Editing a minibinder against a bacterial single-stranded DNA-binding protein

The surface we are covering is a spread of beta strands and loops on a bacterial single-stranded DNA-binding protein, where valines and aromatic rings lie among arginines. Our binder has 67 residues.

Here is the target: MQHNVFVGNLGKAPVLSGVGDRAVCRFTLIENEYAGRDGDGNAKQRTTSIDFVTFRAKAEAIAKSAMKGDQIIVTYRIENNNYTPQGSTETRYGFNFIAEEFKFGAPGPEKRAQWANRDNQQSSHDDQHSQFQE

And our starting binder: SRPYILNEEGYFLILDPDKKTYTIIDDNNNQKVFDFKKDKGEYYLEELDLYLRYDKKKDTYTILPPQ

Computed backbone of the complex, before any changes:
Amino acid sequence: MQHNVFVGNLGKAPVLSGVGDRAVCRFTLIENEYAGRDGDGNAKQRTTSIDFVTFRAKAEAIAKSAMKGDQIIVTYRIENNNYTPQGSTETRYGFNFIAEEFKFGAPGPEKRAQWANRDNQQSSHDDQHSQFQE
Amino acid sequence: SRPYILNEEGYFLILDPDKKTYTIIDDNNNQKVFDFKKDKGEYYLEELDLYLRYDKKKDTYTILPPQ
């Protein structure tokens, strides 16, 4: 049984491939933690990034709405990515991180800028909207 | 069952045993979907001209040359 939650910020725009039942979205969340102080008293940071994959409706939803820098809360599952390459006797061991559910946290600077531009355009559209009152 | 993901340098490969398909996502993020043939735990991926053998106990794929 797994219970996995990761809270981080999008490193870049999510990468969507396909549509509908074939939709696959790959995205990277970045998390920074305070990790104490070094010998000089400077704050240390520990950075963790996870590459997630998600499918179908979830893939389309995150790709449509998420922007670089957005905070995202993901529940996920870890699956093996184990294989022996052609012509090799050595098995490579790894993991895939499958996003099952997500929610947005704090908006990133790019989304905030988009919201600011929409408010500007809404003011312009409201001025142009008075042209239709006649 | 859920699709299996094989993520190797040069391949982002999604196997769907229920649909008997595999999907390759290329470097330009384009999908190509192909059928595969499964026999005795081996998947023949004709577009790649290779076999994948799944070891259920180790949860491991072995990439094999064509017959």

Every structure, and every verdict on binding, is computed rather than measured. Each mutant is made from the best design so far, the parent, and its edits carry forward only if it improves on that parent.

It is through R2->Y + I5->E that we first modify the binder, and its predicted affinity falls sharply. In the parent, R2 forms a salt bridge with target E79, and I5 rests against target F55 and N96. The mutant cannot be placed reliably, perhaps because it loses that bridge and pushes a charge against an aromatic ring.

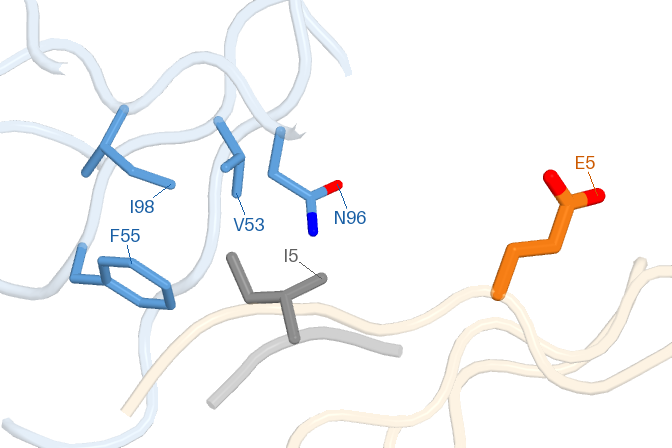
I5->E, overlaid on the parent's pose near target F55 and N96, with the old side chain gray, the new orange and target residues blue. Dashes in these pictures mark polar contacts in a single prediction; a bond that most other predictions lack is treated as absent in the text.

The D16->R + T62->S mutant leaves predicted affinity about the same. The new arginine approaches the like charges of target R22 and R56, and serine only grazes target T84, where threonine fits snugly. Both seem tolerable, but the parent stays.

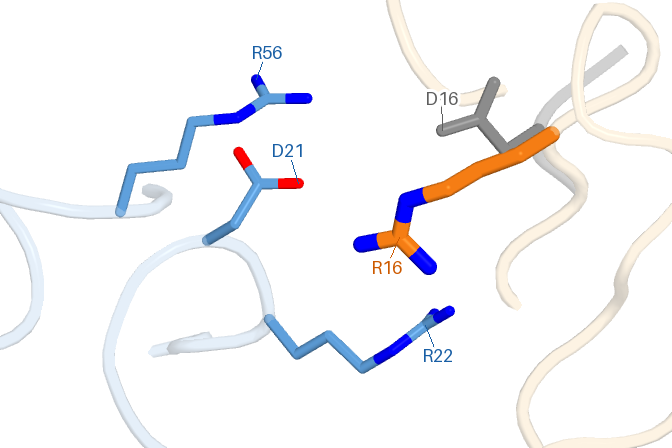
D16->R beside target D21, R22 and R56.

Should the binder carry L6->I + E8->D + L64->E, its affinity is expected to fall. Positions 6 and 8 still meet target Y83, and D8 adds a hydrogen bond there and a salt bridge to target R92. Binder E64 makes no lasting contact, and I63 leaves target P85. These contacts don't readily explain the decline.

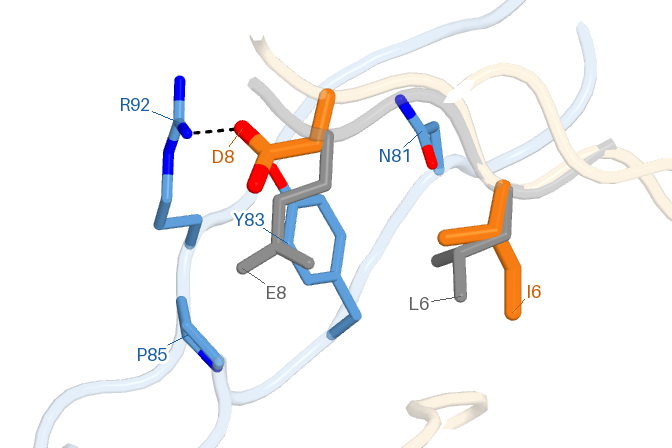
E8->D + L6->I near target Y83 and R92.

With K19->M + Y61->D, computed affinity falls. Methionine removes a like charge near target R56, and position 61 keeps its backbone hydrogen bonds with target N82 and T84, though binder D59 loses its own to N82. Aspartate may support this pairing strand less well than tyrosine.

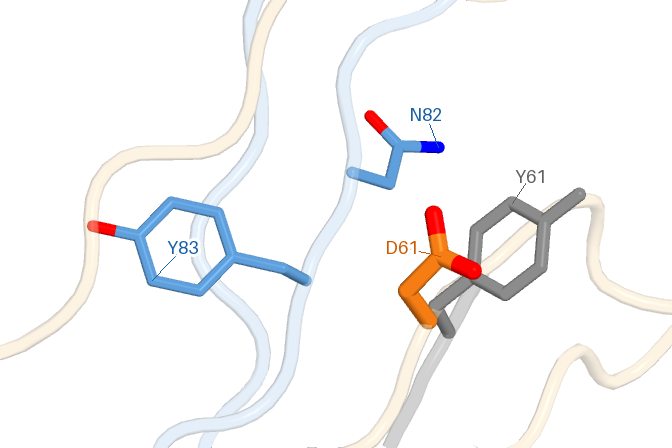
Y61->D beside target N82 and Y83.

The R2->Q + I63->Q mutant compromises predicted affinity. The glutamines make hydrogen bonds to target R77 and Y83, respectively, but these may not repay the lost salt bridge to target E79.

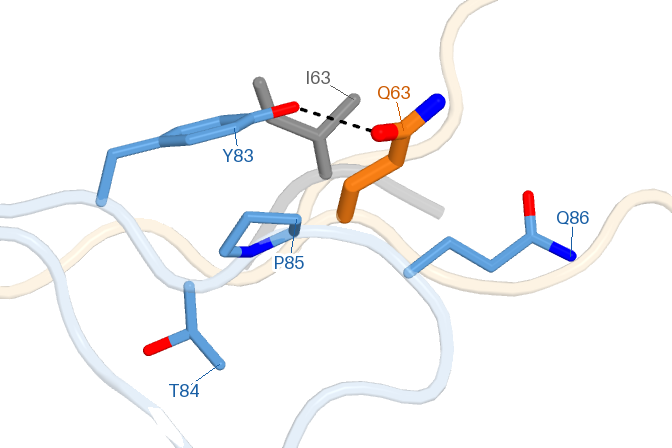
I63->Q along target Y83 to Q86.

Should the binder carry I25->M + Q31->T, its modelled affinity drops steeply. Methionine keeps isoleucine's contacts with target S17 and V24. Threonine, probably too short, loses glutamine's hydrogen bonds to target S17 and the R22 backbone, while binder N29 loses its bond to target R26.

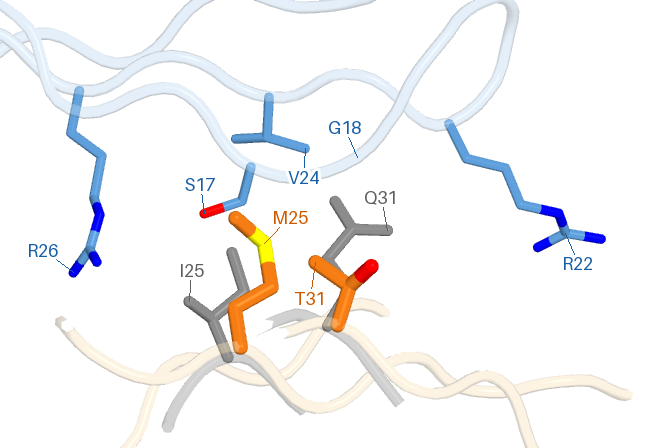
Q31->T + I25->M near target S17, R22 and V24.

We modify the binder through E9->D + I14->T, and predicted affinity plunges. The parent's E9 merely brushes target Y83, whereas I14 nestles against target V24 and F55. No trustworthy complex emerges, but a small polar residue plausibly suits that greasy patch poorly.

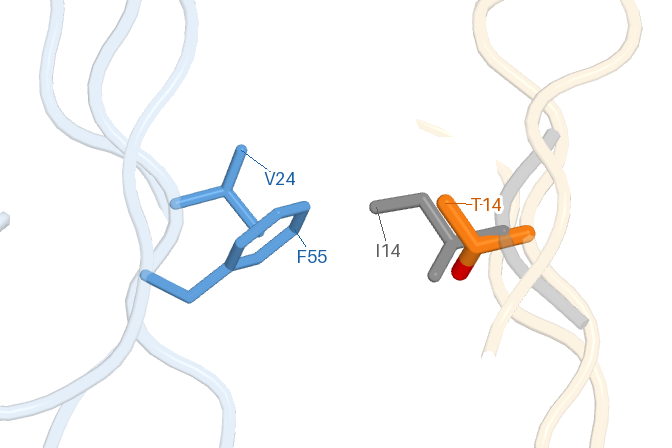
I14->T beside target V24 and F55.

The L6->A + I14->L + P65->Q mutant severely weakens predicted binding. Alanine lets go of target Y83, and leucine keeps target V24 but misses F55. Position 65 still meets target Q86, while binder R2 loses its contacts. Side-chain size and shape may both matter here.

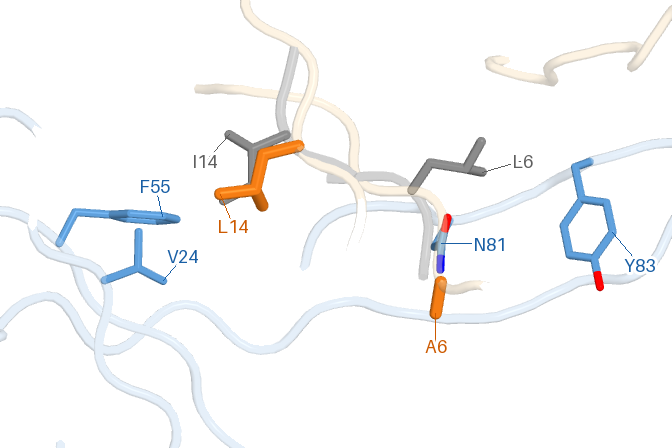
I14->L + L6->A with target V24, F55 and Y83.

Give the binder L6->T + Q31->L, and its expected affinity falls a long way, with no dependable pose to inspect. Leucine cannot reproduce glutamine's side-chain hydrogen bonds to target S17 and R22, and threonine presumably offers target Y83 less nonpolar surface.

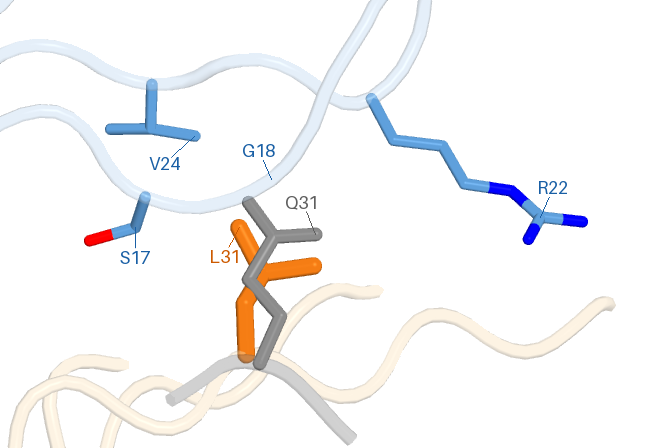
Q31->L near target S17 and R22.

It is through I5->L + E8->W + P66->E that we next alter the binder, and predicted affinity rises. Position 5 trades target F55 for V53 while holding N96. Tryptophan replaces glutamate against target Y83, where its broad ring may fit better, and position 66 stays unengaged. We cannot separate their contributions, and all three enter the new parent.

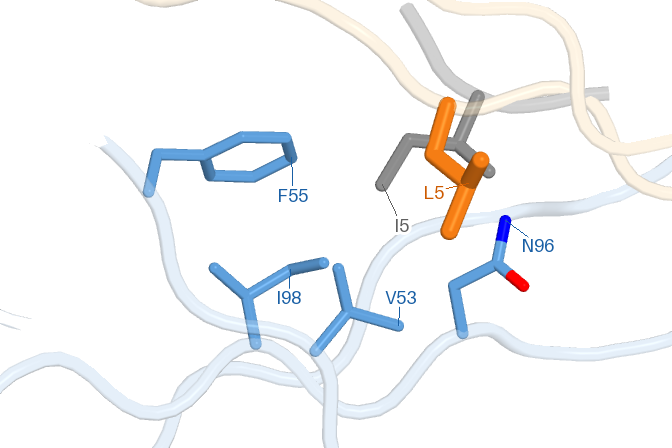
I5->L among target V53, F55 and N96.

The P3->V + L5->Q + I63->V mutant lowers computed affinity. Position 3 leaves target R56, glutamine abandons target V53 and N96 for a backbone hydrogen bond to N81, and the shorter V63 misses target Y83. Binder R2 also loses its salt bridge. Reduced nonpolar contact is a plausible cause.

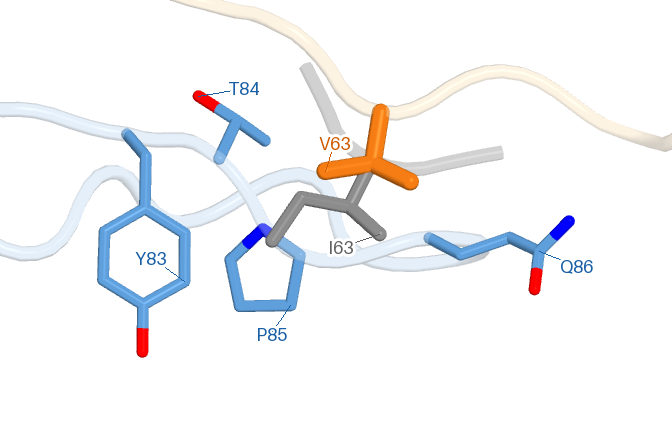
I63->V along target Y83 to Q86.

Should the binder carry P3->V + F12->I, its affinity is predicted to rise, and this becomes the parent. Position 3 moves from target R56 onto F55, a natural partner for valine, while position 12 keeps target R26 and releases V53. Notice that the previous mutant also has V3, without that contact, so its role apparently depends on its company.

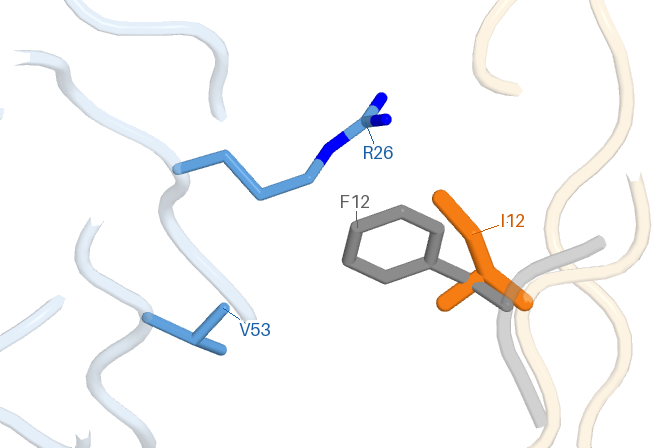
F12->I beside target R26 and V53.

With V3->M + D16->E, modelled affinity falls. Methionine touches target R56 as well as F55, and glutamate forms salt bridges with target R22 and R56, which aspartate was not making. Elsewhere, however, binder L6, D59 and T60 lose contacts with target Y83, N80 and N82, possibly outweighing those gains.

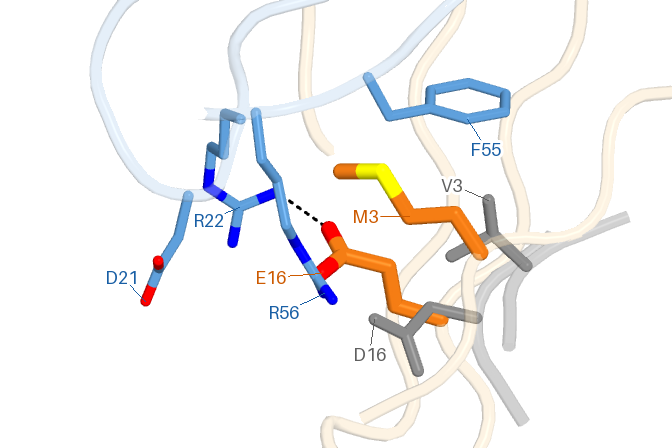
V3->M + D16->E near target R22, F55 and R56.

The L52->I + K57->D + T60->I mutant boosts predicted affinity and becomes the parent. Positions 52 and 57 make no lasting target contact before or after. I60 keeps target N82 and Y83 and adds T91, while binder D16 gains a salt bridge to target R56. The larger nonpolar side chain may help, though no mutant isolates it.

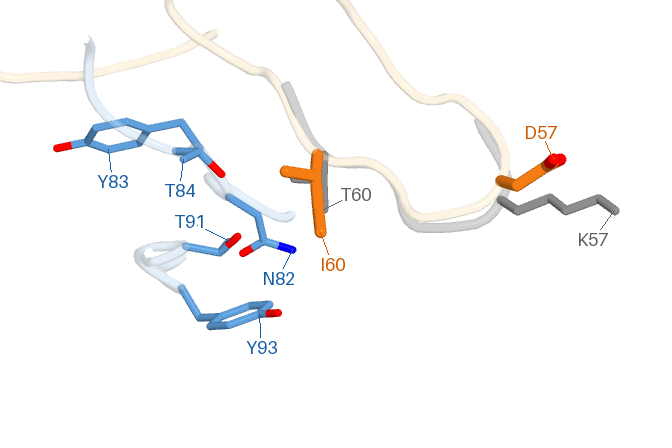
T60->I + K57->D with target N82, Y83 and T91.

Should the binder carry S1->Y + W8->V, its affinity is expected to decline. Tyrosine gives up serine's hydrogen bonds to target R56, and valine scarcely reaches target Y83. Binder L6 also leaves that ring, and R2 loses its salt bridge, suggesting a loosening along the binder's first residues.

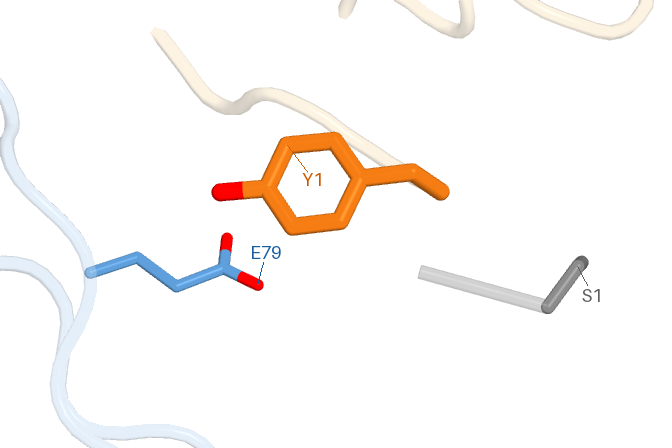
S1->Y near target E79, with the parent overlaid on the new pose.

We change the binder through V3->Y + I12->Y + V33->E, and computed affinity falls sharply. Y3 swaps target F55 for R56, whose salt bridge with binder D16 disappears. Y12 stays against target R26, and E33 adds a salt bridge to its neighbour, target R22. Perhaps the tyrosines are too bulky.

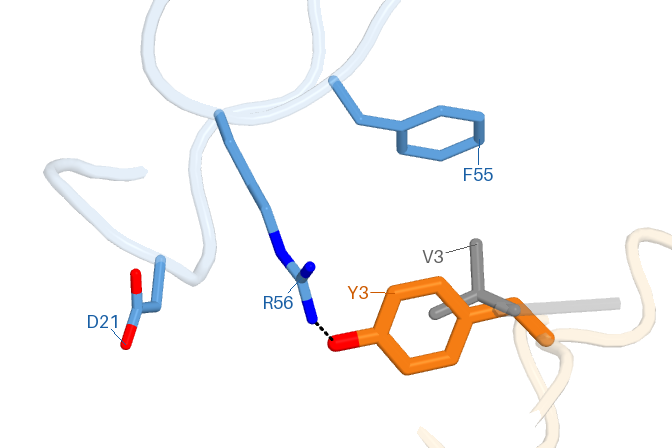
V3->Y near target F55 and R56.

The L5->I + Q31->A + T62->V mutant greatly compromises predicted affinity. I5 adds contact with target F55 and I98, and V62 settles against target T84. But alanine forfeits the hydrogen bonds to target S17 and R22, the likeliest cost, and binder S1 loses its side-chain bond to target R56.

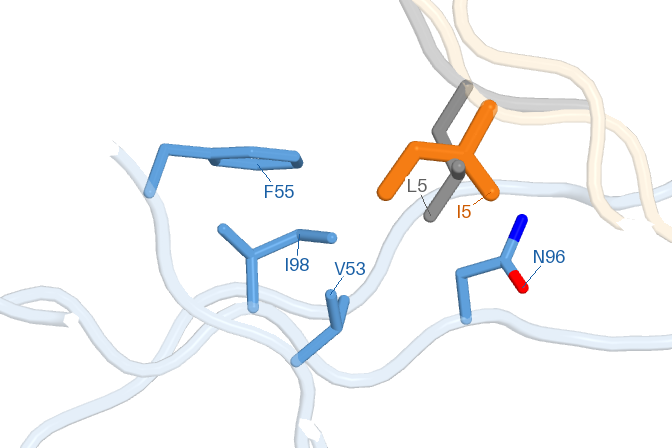
L5->I among target V53, F55, N96 and I98.

Our best design therefore carries P3->V + I5->L + E8->W + F12->I + L52->I + K57->D + T60->I + P66->E. It is predicted to bind far better than the starting design, with a confidently modelled interface.

Its sequence is: SRVYLLNWEGYILILDPDKKTYTIIDDNNNQKVFDFKKDKGEYYLEELDLYIRYDKDKDIYTILPEQ

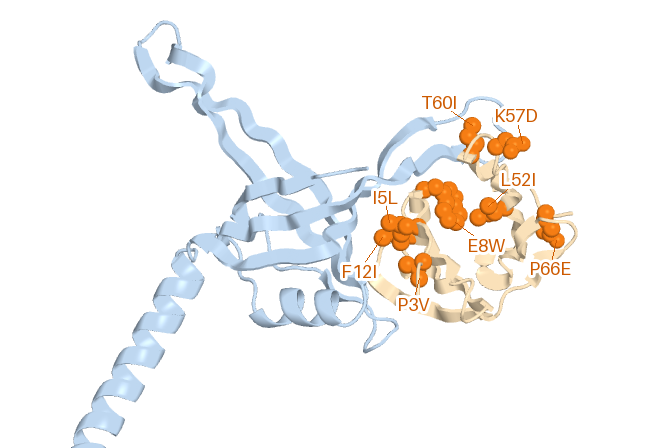
The final complex, with the target pale blue, the binder pale orange and side chains changed from the start as orange spheres.

So what does this target want? The predictions favor medium-sized nonpolar side chains, binder V3, L5 and I14, over target V24, V53 and F55, with binder I12 against target R26. Around target Y83 they favor generous hydrophobic cover from binder L6, W8 and I60, beside a strand whose Y61 and I63 pair with the target's backbone.

They also favor particular polar partners: binder S1 and D16 for target R56, binder R2 for target E79, and especially binder Q31 for target S17 and R22. Every mutant replacing Q31 or I14 fares far worse, though always alongside other edits. The predictions discourage polar residues at binder position 5, bulk at 3, and smaller side chains facing target Y83, and they give little reason to chase a new salt bridge at the expense of existing contacts.